# Editing a minibinder against an SMI1/KNR4 family protein

The target was an SMI1/KNR4 family protein from Eubacteriales.

Target sequence: MNSDLRNLINQYENEHSFTHVTVSDKSINEFEKKLGVKLPEQYITFLKEYGHGGIAGVEVMGVGLTGRAIFVDETLDARKYGLPQNFVIIENVDEWQNCIDCNTGKIVSWDQSGYIKEENDCFDDYLKEQFEEALENLD

Starting binder sequence: MPKIGSKKSKALYRRISAEVREEMKKEAEAYIKQNGVSDAKKYILEYLEYNFRNRVARRLREVKEAQ

Computed backbone of the complex, before any changes:
Amino acid sequence: MNSDLRNLINQYENEHSFTHVTVSDKSINEFEKKLGVKLPEQYITFLKEYGHGGIAGVEVMGVGLTGRAIFVDETLDARKYGLPQNFVIIENVDEWQNCIDCNTGKIVSWDQSGYIKEENDCFDDYLKEQFEEALENLD
Amino acid sequence: MPKIGSKKSKALYRRISAEVREEMKKEAEAYIKQNGVSDAKKYILEYLEYNFRNRVARRLREVKEAQ
Repeated sequence: MNSDLRNLINQYENEHSFTHVTVSDKSINEFEKKLGVKLPEQYITFLKEYGHGGIAGVEVMGVGLTGRAIFVDETLDARKYGLPQNFVIIENVDEWQNCIDCNTGKIVSWDQSGYIKEENDCFDDYLKEQFEEALENLD
Repeated sequence: MPKIGSKKSKALYRRISAEVREEMKKEAEAYIKQNGVSDAKKYILEYLEYNFRNRVARRLREVKEAQ
């Protein structure tokens, strides 16, 4: 994980910001098999270190307190509404979803009309940008 | 035309999400104090994973309708 991003999280998180559930390599492999994708290493690092959650109202989907793979369930549900097979949902934002394109590692926005917009080159850049923007909006 | 929302819509959603998260955190803490840790794990799960999005959606609708 990017060190500036880690420092930002450490500054603003509280005991309820993230689930911090244990996510094994076996669990990661099961998620990838169920979804038919290879997850980017930066997102795997997030899952293992933080589980699910965020700061400042940004909620990154991951693995819940009981070990339920929330991001897997959300991705599979969205495939019923046309989500491309290589996308994985990581954040709901009102009427659209932010996703990882697992073929490229880029972050994209998608909605159920099929509109797609490239947002960030990688997960760490996405997360840092979103946390910084959200923190600015709390003022 | 693009359906993906503005910075303003994203900021509103995230502000409401943060408010709902804080309220649910307080509810979970009260439940833990009353019932102990093992029961709290189930309660937190059912509340955080099942009800969070519904509460956010309802409150977001209310804020938009009041504008």

All structures and outcomes here were computed, and none was measured in an experiment.

## The second helix and the target's Leu65

The first variant combined L45F and E49I in the binder's second helix. Leu45 rested against the target's Leu65, while Glu49 formed a salt bridge with target Arg68 and touched Ile70. Together, the edits were predicted to benefit binding greatly, and this variant became the parent, the design on which further edits were made.

The binder shifted, and Phe45 reached the target's Thr19, His52, Gly64, Leu65 and Ile70. Ile49 gave up the salt bridge but stayed against target Ile70. The aromatic ring probably filled this patch more fully, though neither edit was tested alone.

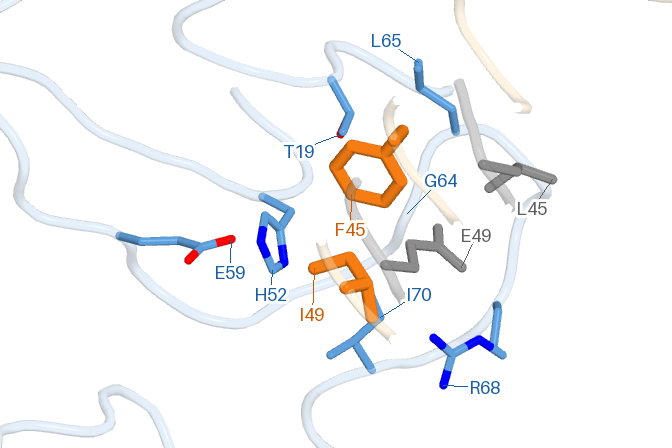
L45F and E49I, with old side chains in gray, new ones in orange and target residues, including His52, Leu65 and Ile70, in blue. Dashes in these pictures mark polar contacts in a single prediction; some don't hold up in repeat predictions, and the text doesn't count them.

## The opening loop and the first helix

Next came G5H and S6T in the binder's loop, with A11I in its first helix. Gly5 and Ser6 only grazed the target's Trp96 region, and Ala11 brushed target Asn137. The prediction flagged a large affinity loss. His5 nestled against the target strands and Ile11 met target Asn137, while Thr6 stayed peripheral and the binder's Pro2 and Ile4 lost contacts. That trade did not clearly explain the drop.

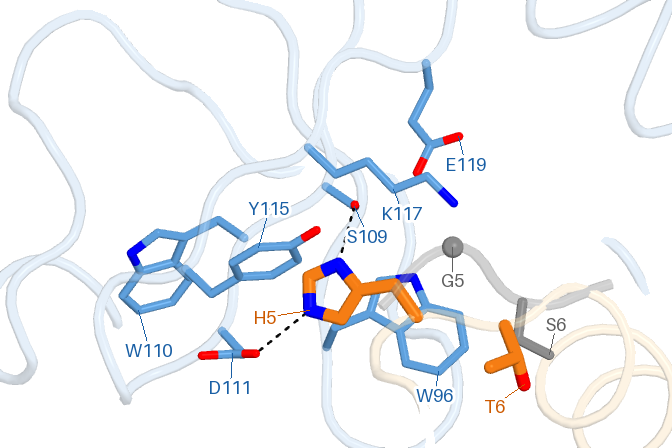
G5H and S6T beside target Trp96, Ser109 and Asp111.

Another variant carried Y13H, R14V and K64R. Tyr13 lay along target residues Asn92 to Asp94, Arg14 paired with target Glu91, and Lys64 paired with target Asp94 and Glu95. The modelled binder was far less able to bind and could not be placed reliably. Losing the Arg14 salt bridge was one plausible cause.

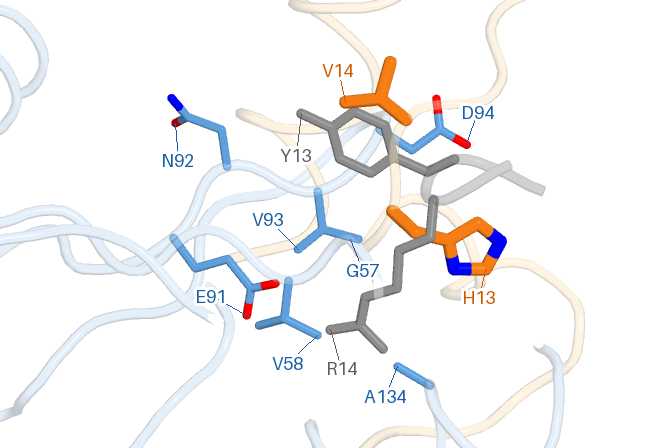
R14V and Y13H overlaid on the parent's pose, near target Glu91, Asn92 and Asp94.

G5H and A11I were then combined with K41R. Like Gly5 and Ala11, Lys41 made only glancing contact, in its case with target Glu15 and Leu65. Once these edits were introduced, the predicted interaction strengthened, and the variant became the parent.

His5 sat against the target's Trp96, Trp110 and Tyr115, hydrogen bonding to Ser109, Asp111 and the Lys117 backbone. Ile11 touched target Glu133 and Asn137, and Arg41 bonded to the target backbone at Glu15, Phe18 and Thr19. The contrast with the earlier G5H variant suggested that Arg41 helped, Thr6 hurt, or both.

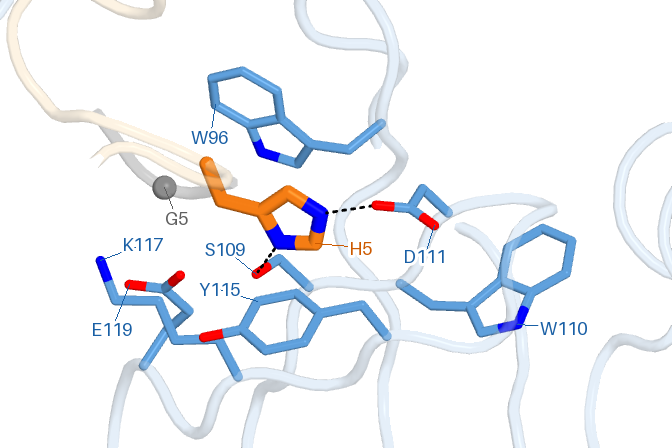
G5H among target Trp96, Ser109, Asp111 and Lys117.

H5E, F45H and R53S changed that loop histidine, the phenylalanine beside target Leu65, and an arginine paired with target Glu74. My read of the prediction: probably a large loss in affinity. Glu5 held on to target Trp96 but sat near the like-charged Glu119. His45 covered less of the target, and Ser53 found no lasting partner. Repulsion, poorer packing and the missing salt bridge could each have contributed.

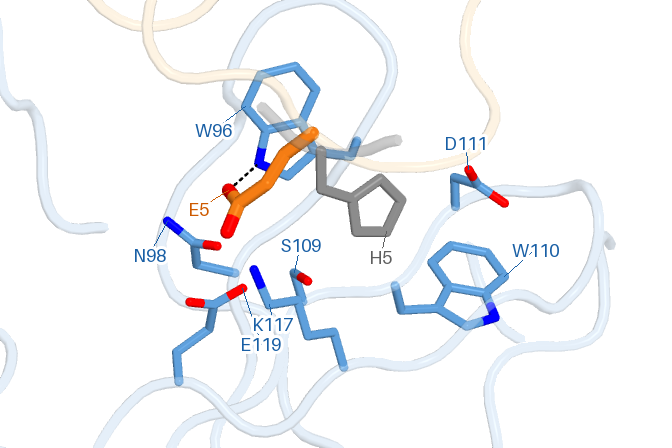
H5E near target Trp96, Asp111 and Glu119.

H5F and S6I replaced the hydrogen-bonding His5 and its neighbor Ser6, which skimmed target Trp96. The pair was predicted to be highly detrimental to binding, and no dependable arrangement emerged. Phenylalanine keeps a ring but cannot make histidine's side-chain hydrogen bonds. A branched residue at position 6 may also have strained the loop.

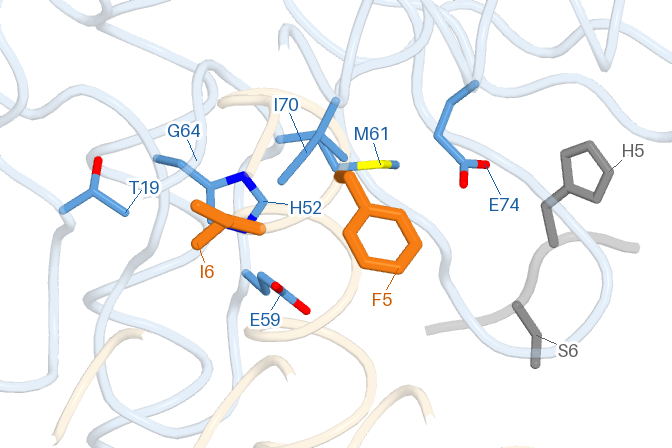
H5F and S6I overlaid on the parent's pose, with target Thr19, His52 and Ile70 drawn.

R14V was tried alone. In this parent, Arg14 lay against the target's Gly57 and Val58, hydrogen bonded to Gln130, and formed salt bridges with Glu91 and Glu133. This edit was flagged for a large predicted loss of affinity. The binder's placement became uncertain, probably because a short, uncharged valine could not engage those glutamates.

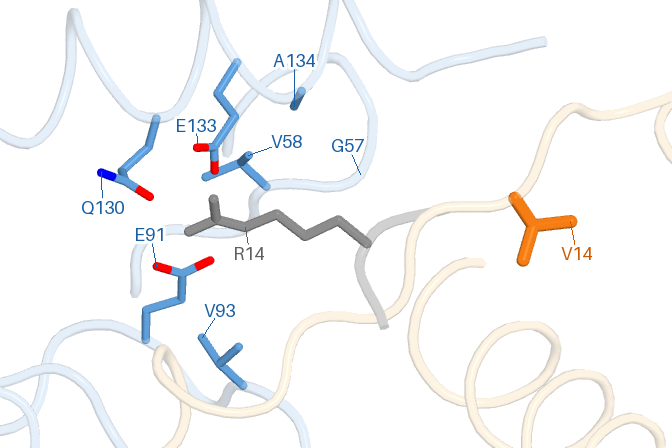
R14V overlaid on the parent's pose, near target Glu91, Gln130 and Glu133.

H5L, K42F and R53Y came together. His5 had bonded to the target strands, Lys42 had brushed target Leu65 and Thr66, and Arg53 had paired with target Glu74. The variant was expected to be much less able to bind.

Leu5 touched only target Val93 and Trp96. Phe42 met target Leu65, and Tyr53 met target Glu59, Met61 and Asn92. The added packing apparently could not replace the lost polar contacts.

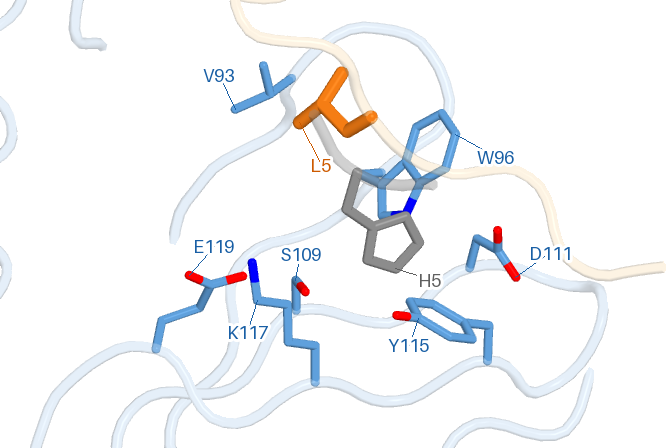
H5L beside target Val93, Trp96 and Ser109.

R14V was next paired with K42F, changing the arginine between the target's glutamates and the lysine at the edge of target Leu65. With both in place, the computed interaction weakened sharply. No trustworthy pose remained, as with R14V alone, so removing the arginine was probably enough.

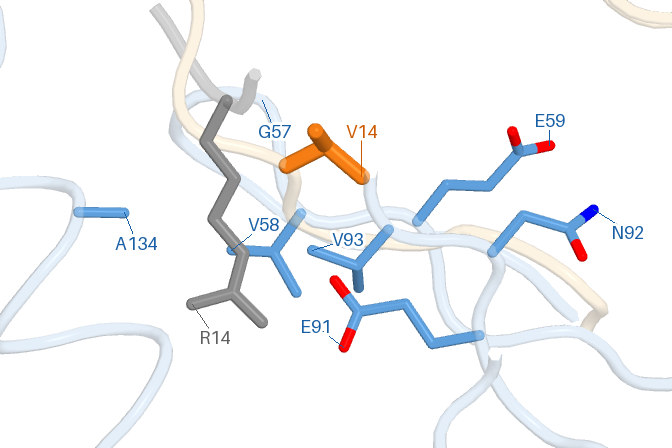
R14V overlaid on the parent's pose, with target Gly57, Val58 and Glu91.

H5N, I11T and Y13H altered residues that touched the target around Trp96, Asn137 and Val93, respectively. I read the prediction as a probable steep fall in affinity. The complex was too uncertain to show new contacts or single out a cause.

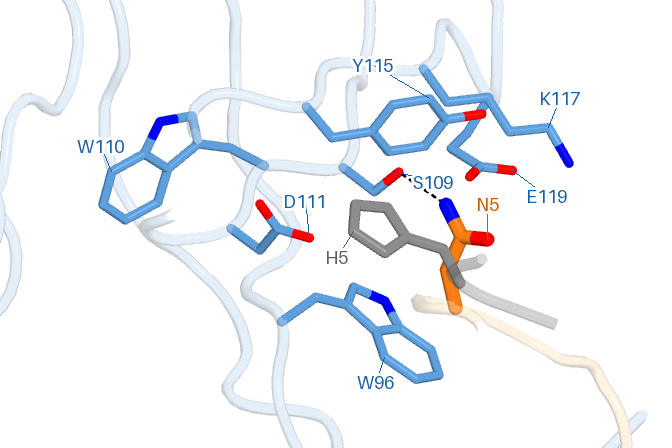
H5N with target Trp96, Ser109 and Asp111.

## Around the target's Glu91 to Asp94

Y13Q arrived with K42V. Tyr13 covered the target's Asn92, Val93 and Asp94 and hydrogen bonded to the Asn92 backbone, whereas Lys42 hardly engaged. Applied to the parent, the edits were predicted to harm binding. Gln13 retained only target Val93, while Val42 settled against target Leu65. Losing the tyrosine's broad ring was the likelier cost.

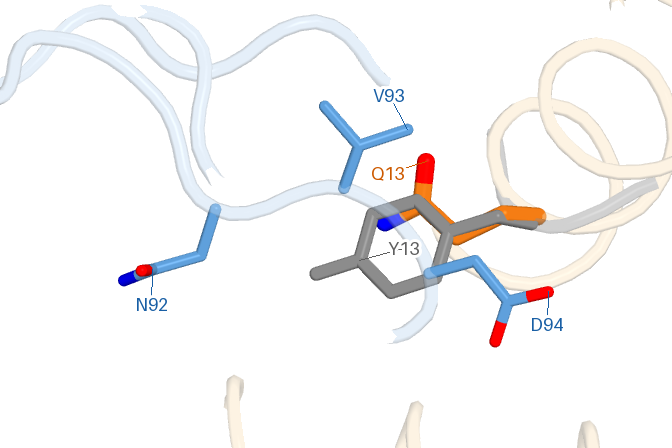
Y13Q beside target Asn92, Val93 and Asp94.

R14S put serine in place of the arginine bridging target Glu91 and Glu133. The calculation flagged a large affinity loss. Ser14 merely grazed target Ala56, Gly57 and Ala134, and a new salt bridge from binder Lys10 to target Glu129 did not compensate. The site seemed to need reach and positive charge, beyond simple polarity.

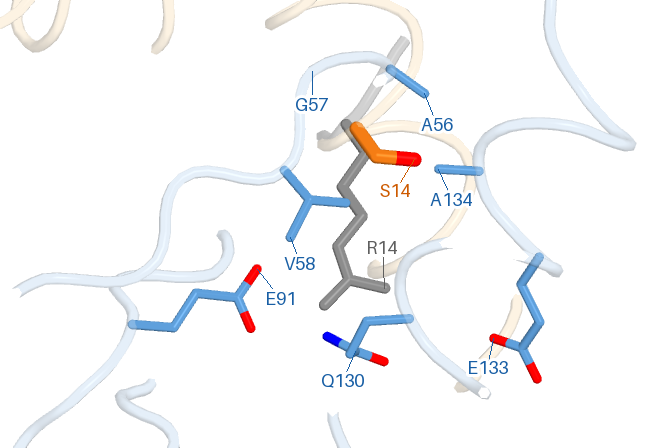
R14S among target Gly57, Glu91 and Glu133.

R14N, A18G and K64Q changed the same arginine, an alanine lightly touching target Ala56, Gly57 and Leu138, and a lysine paired with target Asp94. The variant was predicted to leave the binder far less able to bind. Its position was unresolved. Two positive charges were gone, and glycine may also have loosened the helix.

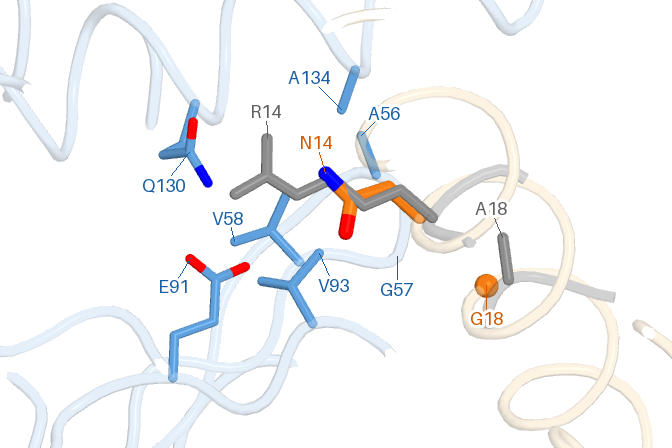
R14N and A18G near target Ala56, Gly57 and Glu91.

Y13H alone swapped the ring lying along target Asn92 to Asp94. Once it was introduced, the modelled interaction weakened greatly. His13 hydrogen bonded to the target backbone at Asn92 and Asp94 and still touched Val93 and Asp94, but no longer packed against Asn92. Tyrosine's larger surface may have mattered, although the contacts did not explain why this drop exceeded that of the Y13Q variant.

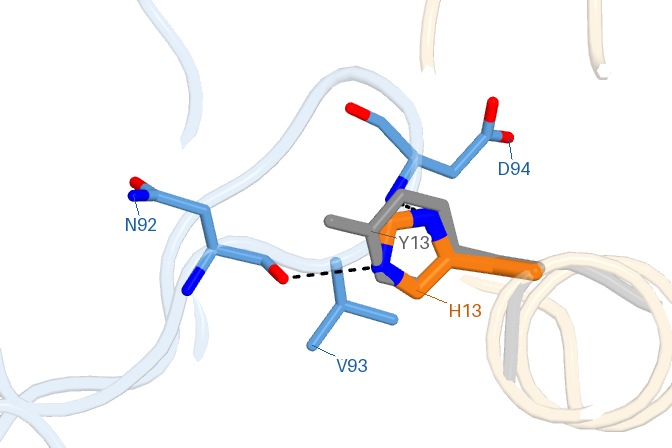
Y13H against target Asn92, Val93 and Asp94.

S9V, R15I and E46D followed. Ser9 rested on target Trp96, Arg15 skimmed target Asn137 and Asp139, and Glu46 brushed target Thr66. My reading of the computed result: probably much lower affinity. Val9 touched target Asp94 and Trp96, Ile15 met target Asn137, and Asp46 had no stable partner. Binder His5 lost its backbone bond to target Lys117, but these small changes left the size of the loss unexplained.

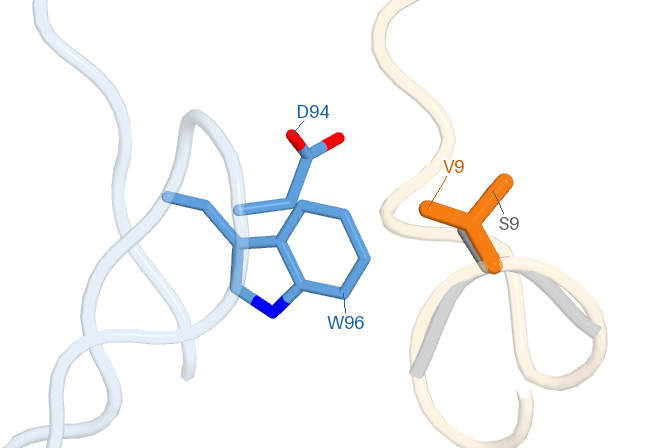
S9V beside target Asp94 and Trp96.

## The surface by the target's His16 and Gly57

R41G and R53Y replaced two arginines, one bonded to the target backbone at Glu15, Phe18 and Thr19, the other paired with target Glu74. The combination was predicted to be detrimental to binding. Gly41 made no lasting contact, and Tyr53 leaned on target Met61 and Asn92. The loss of either arginine's polar contacts could have been responsible.

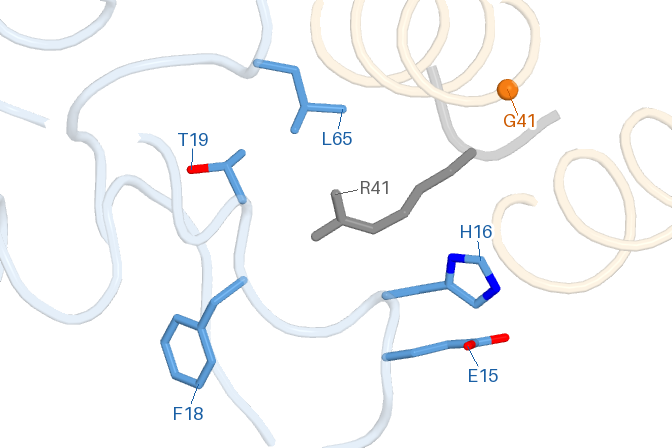
R41G near target Glu15, Phe18 and Thr19.

K25I changed a first-helix lysine that lay against target His16. The prediction flagged an affinity gain, and this variant became the parent. Ile25 kept the same partner, while binder Arg41 added packing against target Thr19. A compact nonpolar side chain may have suited the histidine ring better than a flexible, charged one.

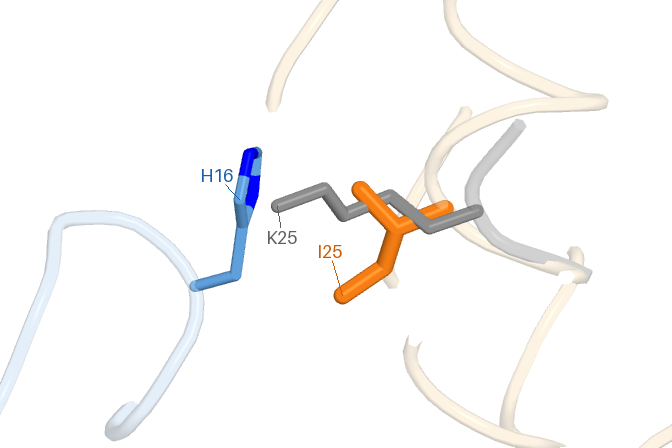
K25I against target His16.

S17E, R21K and I25A ran along the binder's first helix. Ser17 touched target Gly57, Arg21 bonded to the backbone of target His16, and Ile25 rested on that histidine. The resulting binder was expected to be far less able to bind.

The pose moved. Lys21 paired with target Glu59, but Glu17 brought a negative charge near that same glutamate, and Ala25 lost touch with the target. Repulsion and lost packing were both plausible causes.

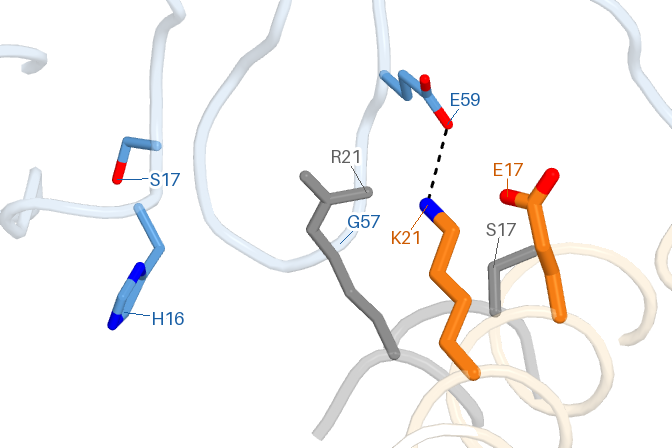
R21K and S17E on the binder, near target His16, Gly57 and Glu59.

R14V was applied to the parent carrying Ile25, where Arg14 still bridged target Glu91 and Glu133. With valine introduced, the predicted interaction weakened severely. Again the binder had no reliable placement, suggesting that the gain near target His16 could not stand in for the arginine.

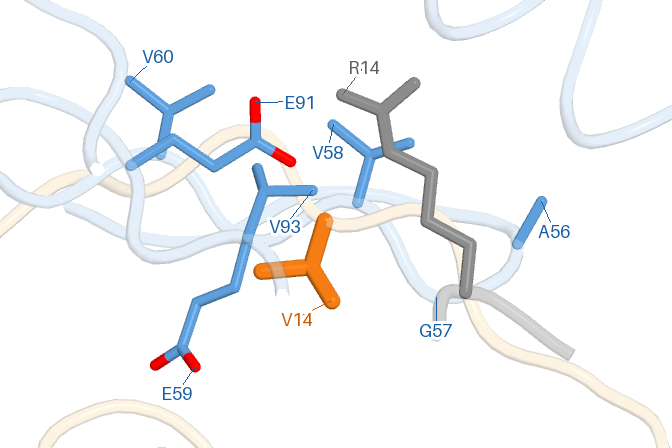
R14V overlaid on the parent's pose, beside target Gly57, Val58 and Glu91.

## The interface as a whole

The best design was the K25I variant, which also carried G5H, A11I, K41R, L45F and E49I. It was predicted to bind far better than the starting design, with a confidently modelled interface.

Final binder sequence: MPKIHSKKSKILYRRISAEVREEMIKEAEAYIKQNGVSDARKYIFEYLIYNFRNRVARRLREVKEAQ

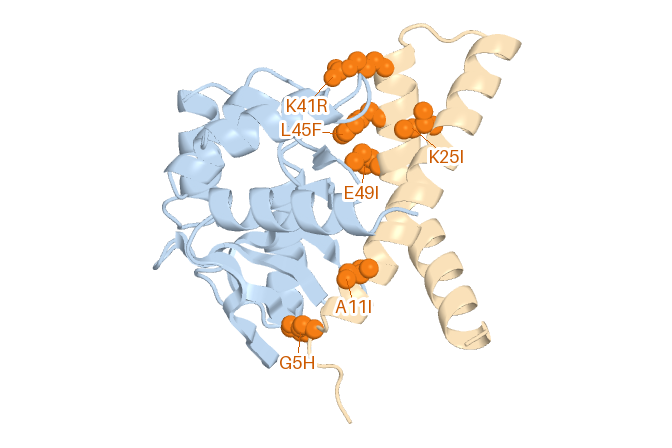
The final complex, with the target in pale blue, the binder in pale orange and side chains that differ from the start as orange spheres.

The predictions most clearly favored two residues present from the start: a long, positive arginine at binder position 14, reaching target Glu91 and Glu133, and a broad tyrosine at 13, covering target Asn92 to Asp94. A single edit also supported nonpolar isoleucine at 25, against target His16.

Evidence from combined edits favored phenylalanine at binder position 45 for the target's Leu65 patch, and histidine at 5, which both packed near target Trp96 and hydrogen bonded to Ser109 and Asp111. It also pointed to arginine at 41 for the target backbone and at 53 for target Glu74.

The predictions argued against shortening the binder's Arg14 or Tyr13. More tentatively, they disfavored branched residues at binder position 6, acidic residues at 5 or 17 near the target's glutamates, and giving up established hydrogen bonds or salt bridges merely to add hydrophobic contact.